The target was a winged helix-turn-helix transcriptional regulator from Enterococcus diestrammenae, possibly a single domain of the full protein. Its site spanned helices, strands and loops, and mixed charged and polar side chains with hydrophobic ones. The binder was an antibody Fv. All structures and binding effects described here were computed, and none was measured.

Target sequence: MEVLQTQDFTLCPKFEKAFTILGKKWNGLILDVLVEDGPQRFVDLAKKIPDVSDRVLVERLKELAAEGILVKHQNLYSLTDKGIDLENSLISVKQWSEKWITEAECS

Starting design: VH: EVQLLESGGGLVQPGGSLRLSCAASGFDFILYAMSWVRQAPGKGLEWVSAISRLKGKTYYADSVKGRFTISRDNSKNTLYLQMNSLRAEDTAVYYCARAYVANGGVFELWGRGTLVTVSS VL: QSVLTQPPSVSAAPGQKVTISCSGSSSDVYLDFLSWYQQLPGTAPKLLIYDASKRPSGIPDRFSGSKSGTSATLGITGLQTGDEADYYCGTWDVDLKATVFGGGTKLTVL

Numbering is sequential along each chain, not by an antibody scheme. Binder residues are marked VH or VL, and unmarked residues belong to the target. Initially, CDR-H2 lay against Glu36, Asp37 and the helical stretch from Glu87 to Gln95, while CDR-L1 and CDR-L3 met Pro39, Arg41 and the region from His73 to Ser78.

With VH Gly105→Tyr installed, the Fv was predicted to be a superior binder. Neither residue made a steady target contact from this CDR-H3 position, so the effect was presumably indirect, perhaps through loop shape. Elsewhere, VL Asp32 gained contact with Gln74 and VL Trp92 with Asp37, while VL Tyr50 lost its hydrogen bond to Asp81. This variant became the running best.

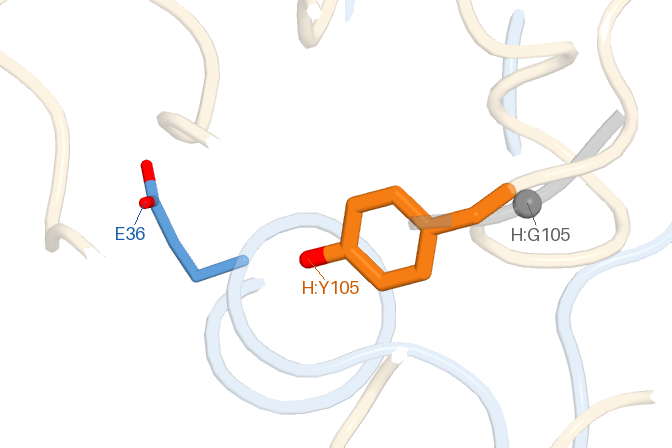
VH Gly105→Tyr is shown with Glu36, with the old side chain gray, the new one orange and target residues blue. These views use one predicted model apiece and draw its polar contacts as dashes; the text follows the consensus of the predictions, so the two can differ.

Judged against the running best, VH Ser52→His/VL Tyr30→Asp conferred diminished predicted binding. In CDR-H2, histidine replaced the serine's hydrogen bond to the Glu36 side chain with one to its backbone. In CDR-L1, aspartate lost the tyrosine's hydrogen bonds to Arg41 and Asn75 but still touched Leu76. Either change could have been responsible, and neither was kept.

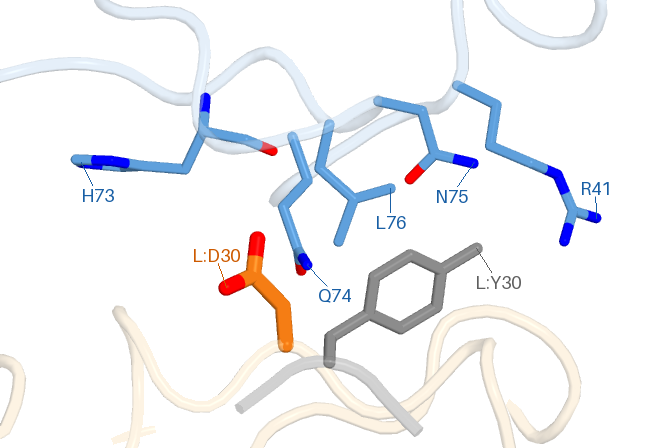
VL Tyr30→Asp is shown with Arg41, Asn75 and Leu76.

Predicted affinity for the VH Arg53→Asp variant went down sharply. From CDR-H2, the arginine had formed a salt bridge with Glu87, hydrogen-bonded to the Glu87 backbone and Asn88, and rested against Val35 and Ile91. Aspartate lost all of this and placed a negative charge near Glu36. This acidic surface appeared to need a long cationic side chain, despite nearby Lys94.

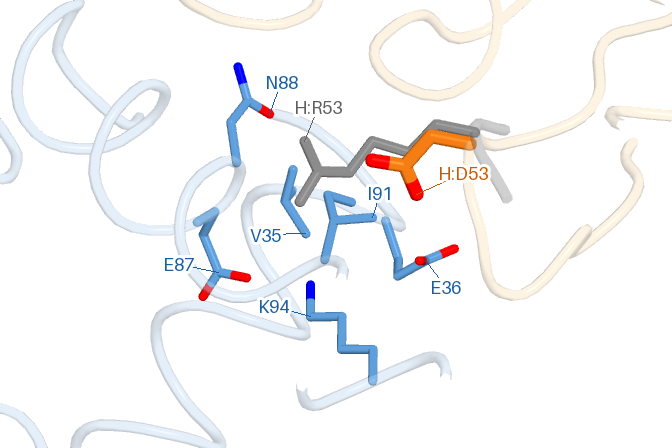
VH Arg53→Asp is shown with Val35, Glu36, Glu87, Asn88 and Ile91.

Next to the running best, the VH Leu54→Phe/VH Tyr100→Arg variant was modelled to bind about equally well. In CDR-H2, phenylalanine retained the leucine's contacts with Ile91 and Lys94 and extended to Gln95 and Glu98. In CDR-H3, arginine turned a hydrogen bond to Asp81 into a salt bridge. The added contacts brought no net benefit, and the pair was dropped.

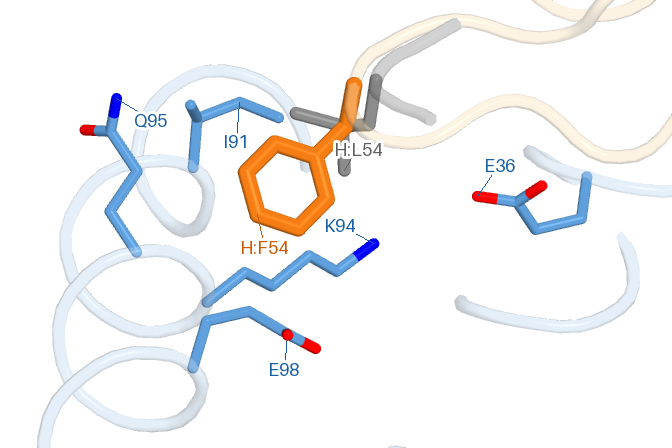
VH Leu54→Phe is shown with Ile91, Lys94, Gln95 and Glu98.

For VH Leu31→Thr/VH Tyr100→Arg, binding was expected roughly to hold. The smaller threonine in CDR-H1 still met Ile91 but no longer Asn88, while the arginine paired with Asp81 and lay against Ile84. Both combinations containing VH Arg100 were thus tolerated, although its own effect was not isolated. The running best stood.

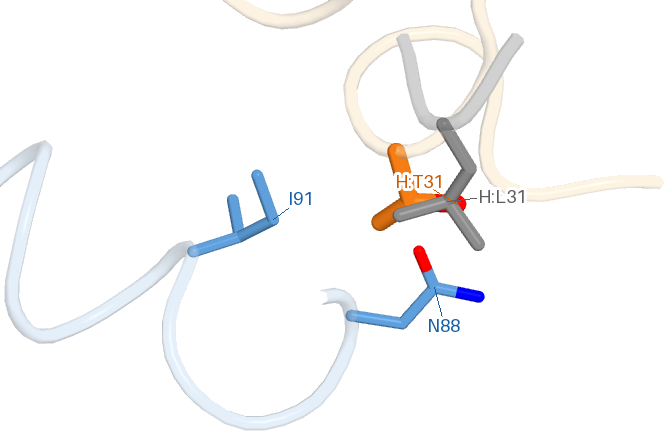
VH Leu31→Thr is shown with Asn88 and Ile91.

The sequence containing VH Ala102→Gly bound with essentially unchanged tightness in the prediction. This CDR-H3 alanine had only grazed Ile84, and glycine made similarly marginal contact with Val35 and Ile84. The methyl group seemed to contribute little, and the change was not adopted.

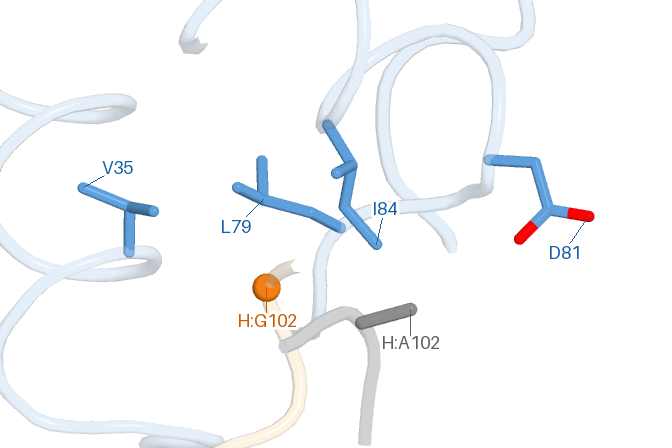
VH Ala102→Gly is shown with Val35 and Ile84.

With VL Tyr30→Asp installed alone, the Fv was predicted to be an inferior binder. The hydrogen bonds to Arg41 and Asn75 again disappeared, as did the contact between VL Asp32 and Gln74. Aspartate formed no salt bridge with Arg41, probably because it lacked the tyrosine's reach. This change could by itself account for the earlier loss alongside VH Ser52→His.

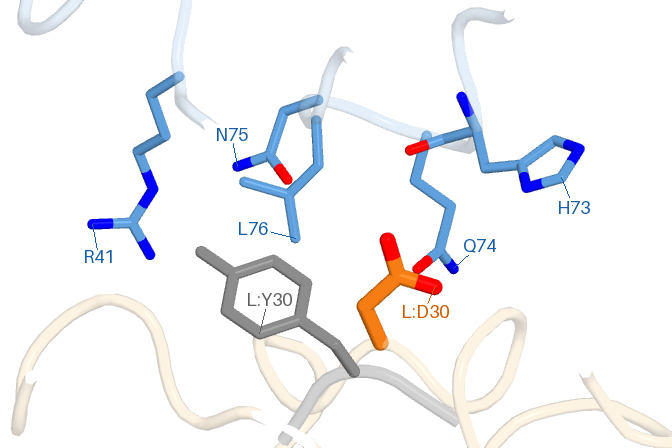
VL Tyr30→Asp, as a single change, is shown with Arg41, Gln74, Asn75 and Leu76.

Judged against the running best, VL Leu31→Gln conferred no appreciable change in computed binding. Glutamine preserved this CDR-L1 position's backbone hydrogen bond to Gln74 and added side-chain bonding and packing there. Such a polar contact may do little more than replace bonds to water, and the leucine was retained.

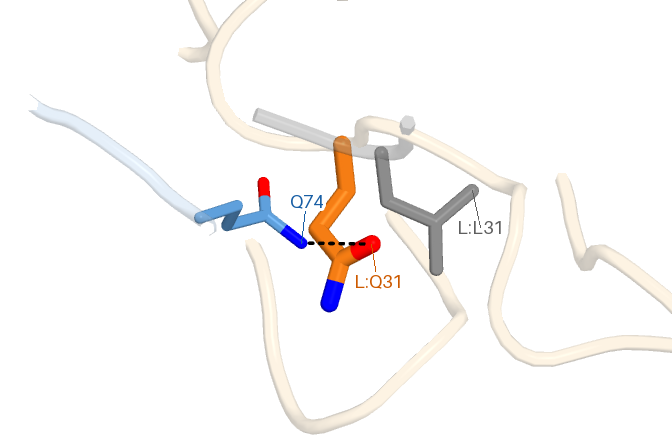
VL Leu31→Gln is shown with Gln74.

Predicted affinity for the VL Val94→Asp variant went up. The CDR-L3 valine had touched only Leu76, whereas aspartate kept that contact and formed a salt bridge with Arg41, already a partner of VL Asp95 in the starting design. A carboxylate within reach of the arginine was the likely benefit, although VH Lys55 also gained a salt bridge to target Asp32. The variant became the running best.

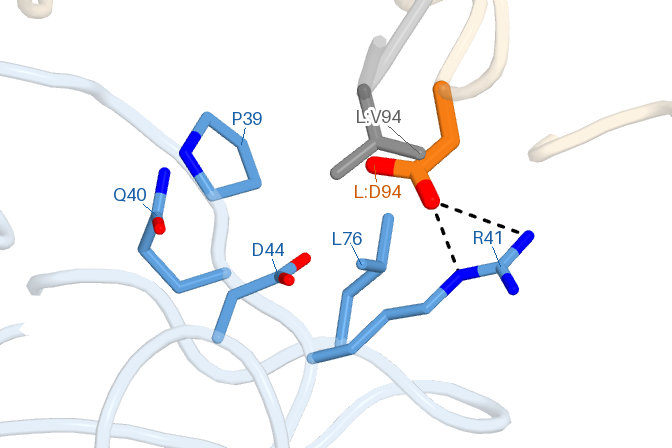
VL Val94→Asp is shown with Arg41 and Leu76.

Next to the running best, the VH Tyr105→Ala/VL Asp32→Ser variant was modelled to bind far worse. In the running best the tyrosine had come to rest on Pro39, a contact that alanine lost, while the CDR-L1 serine still touched His73 as aspartate had. The VH Lys55 salt bridge and the VH Tyr100 hydrogen bond to Asp81 also disappeared. Removing the ring may have unsettled CDR-H3, but the two changes could not be separated, and both were discarded.

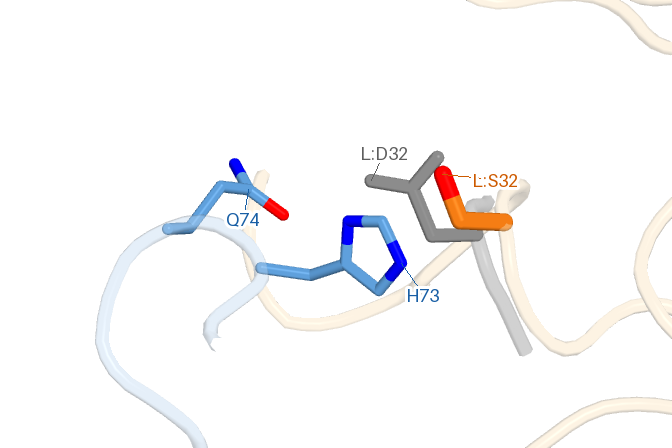
VL Asp32→Ser is shown with His73 and Gln74.

For VH Lys57→Asn/VL Lys97→Arg, binding was expected to rise. In CDR-H2, asparagine exchanged a salt bridge with Asp37 for a hydrogen bond. In CDR-L3, arginine gave up the lysine's salt bridge with Asp44 and bonded to the backbone of Asp37 and Pro39, despite lying near Lys48. VH Arg53 and VH Lys55 also gained interactions with Glu36, while VH Tyr105 left Pro39. A closer polar fit around this target loop may explain the gain, which could not be assigned to either change alone. Both were carried forward.

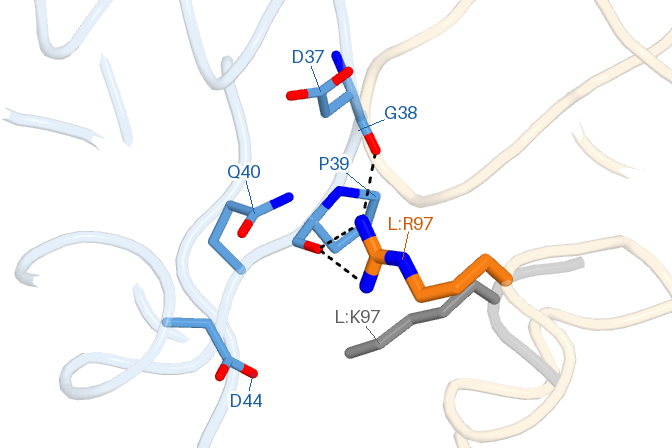
VL Lys97→Arg is shown with Asp37, Pro39 and Asp44.

The sequence containing VL Tyr50→Leu bound about as tightly as the running best in the prediction. This framework tyrosine now only brushed Asp81, and leucine made no steady contact, while VL Lys54 picked up a salt bridge to Asp81. The position appeared peripheral, and the tyrosine stayed.

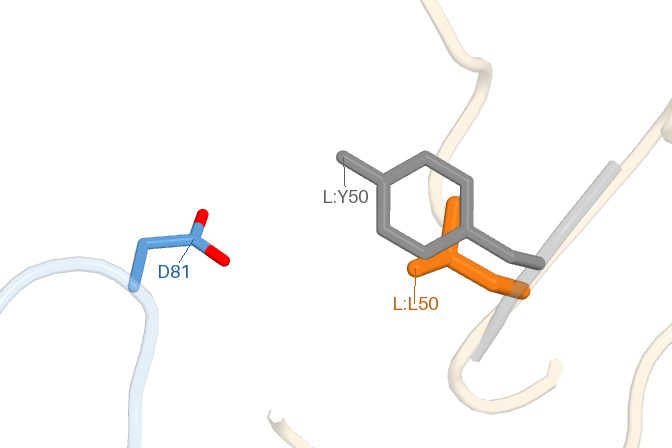
VL Tyr50→Leu is shown with Asp81.

With VH Val101→Ala installed, the Fv was predicted to be a roughly equivalent binder. The CDR-H3 valine had lain loosely against Leu34, Val35, Gly38 and Ile84, and alanine retained only faint contact with Ile84. Such loose packing apparently mattered little, and the running best was unchanged.

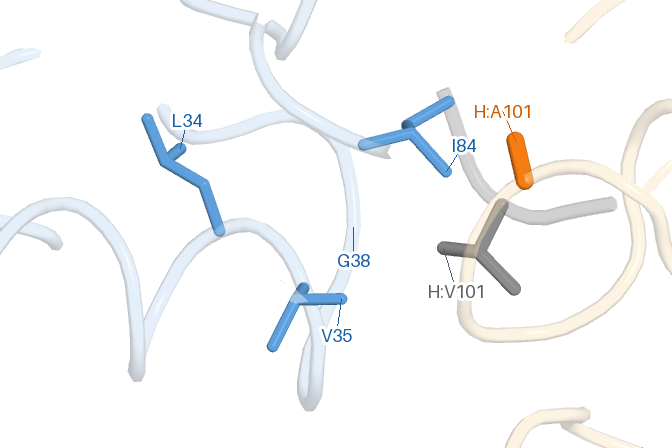
VH Val101→Ala is shown with Leu34, Val35, Gly38 and Ile84.

Judged against the running best, VH Leu54→Pro conferred greatly diminished predicted binding. The leucine had packed against Lys94 and hydrogen-bonded through its backbone to Glu36, whereas proline touched only Ile91. Neighboring VH Ser52 and VH Arg53 lost packing on Glu36 and Val35, respectively. Proline has no amide hydrogen and restricts the backbone, so it probably distorted CDR-H2.

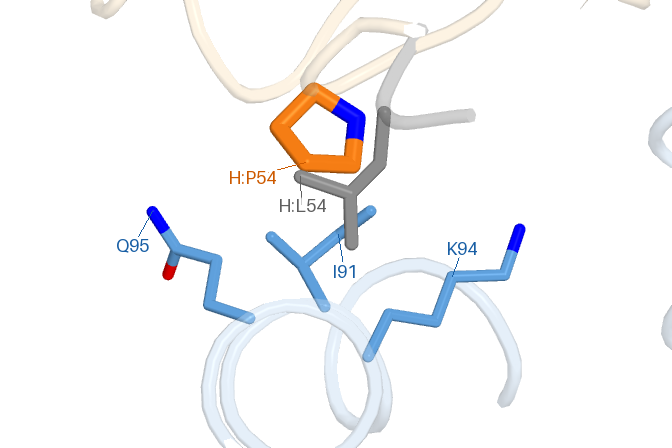
VH Leu54→Pro is shown with Ile91, Lys94 and Gln95, with the old binder laid onto the new pose.

Predicted affinity for the VH Leu54→Trp variant stayed about the same. Tryptophan preserved the backbone bond to Glu36 and the Lys94 contact, and spread onto Gln95 and Glu98, although VH Arg53 lost its salt bridge to Glu36. As with phenylalanine, there seemed to be room for a ring but no net reward, so leucine remained.

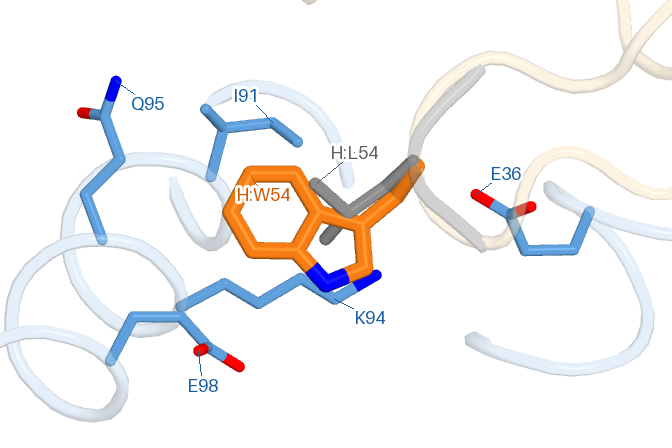
VH Leu54→Trp is shown with Glu36, Lys94, Gln95 and Glu98.

Next to the running best, the VH Leu54→Gly variant was modelled to bind worse. Glycine made no steady contact, and the salt bridges from VH Arg53 to Glu36 and from VH Lys55 to target Asp32 were lost. Together, the variants at this position suggested that a substantial side chain on an ordinary backbone held the loop in place.

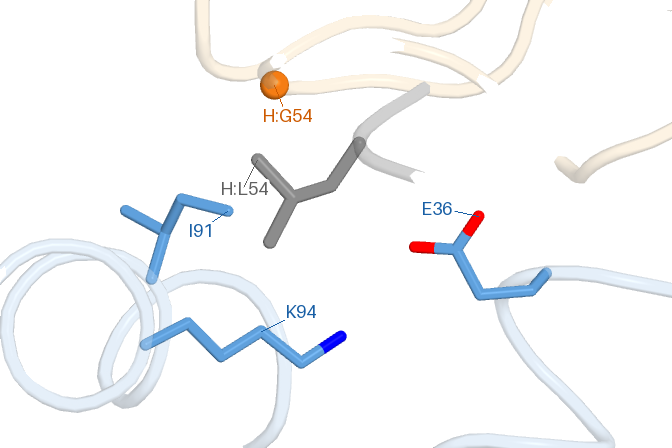
VH Leu54→Gly is shown with Glu36, Ile91 and Lys94.

For VH Ser52→Gln, binding was expected to fall. Like histidine earlier, glutamine bonded to the backbone of Glu36 instead of its side chain. The backbone hydrogen bonds from VH Leu54 and VH Lys55 to Glu36 also vanished. The longer residue probably crowded the glutamate out of its niche in CDR-H2.

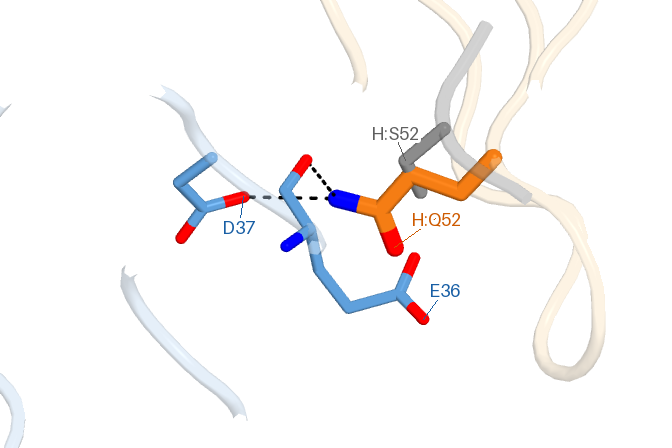
VH Ser52→Gln is shown with Glu36 and Asp37.

The sequence containing VH Ser52→Arg bound much more loosely in the prediction. Arginine lay against Glu36 and Asp37 and bonded to the Glu36 backbone, but formed a salt bridge with neither. The same backbone bonds to Glu36 were lost, along with that between VH Arg53 and the Glu87 backbone. Small size appeared to matter more here than complementary charge, and serine was retained.

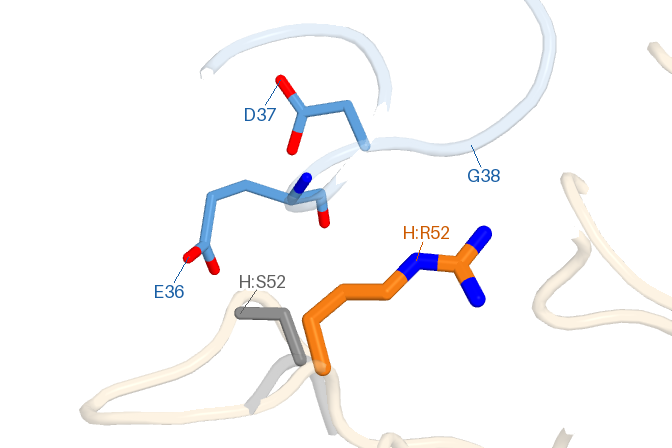
VH Ser52→Arg is shown with Glu36, Asp37 and Gly38.

The best design overall carried VH Gly105→Tyr/VH Lys57→Asn/VL Val94→Asp/VL Lys97→Arg. It was predicted to bind far better than the starting design, with a confidently modelled interface.

Final design: VH: EVQLLESGGGLVQPGGSLRLSCAASGFDFILYAMSWVRQAPGKGLEWVSAISRLKGNTYYADSVKGRFTISRDNSKNTLYLQMNSLRAEDTAVYYCARAYVANGYVFELWGRGTLVTVSS VL: QSVLTQPPSVSAAPGQKVTISCSGSSSDVYLDFLSWYQQLPGTAPKLLIYDASKRPSGIPDRFSGSKSGTSATLGITGLQTGDEADYYCGTWDDDLRATVFGGGTKLTVL

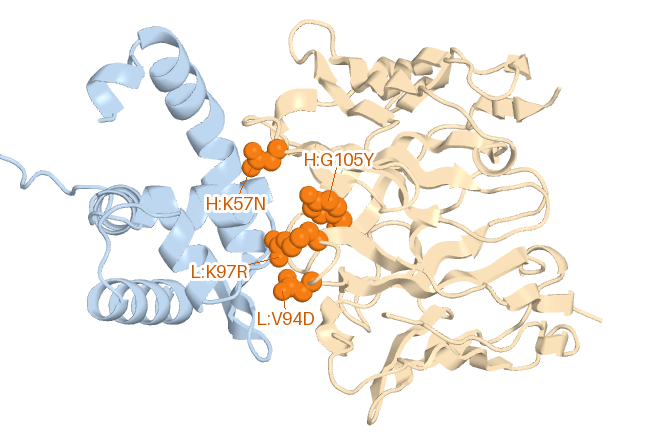
The whole final complex is shown with the target pale blue, the binder pale orange and the side chains that differ from the start as orange spheres.

The predictions favored a binder that gripped Glu36 and Glu87 with CDR-H2. This called for a small hydroxyl side chain at VH 52, a long cation at VH 53, and leucine or an aromatic residue against Lys94 at VH 54. On the VL side, they favored tyrosine at VL 30 against Asn75 and Leu76, and a carboxylate at VL 94 facing Arg41. Asparagine at VH 57 and arginine at VL 97 were favored as a pair of hydrogen-bonding partners for the region from Asp37 to Pro39. Tyrosine was preferred to glycine at VH 105, although it had no steady target contact in the final design.

The predictions disfavored larger residues at VH 52, aspartate at VH 53 or VL 30, proline or glycine at VH 54, and VH Tyr105→Ala combined with VL Asp32→Ser. Trimming the light contacts at VH 101, VH 102 and VL 50 made little difference, as did adding contacts toward Gln74, Gln95 or Glu98. Opposite charges appeared to help only where the side chain could reach its partner without displacing the surrounding hydrogen bonds.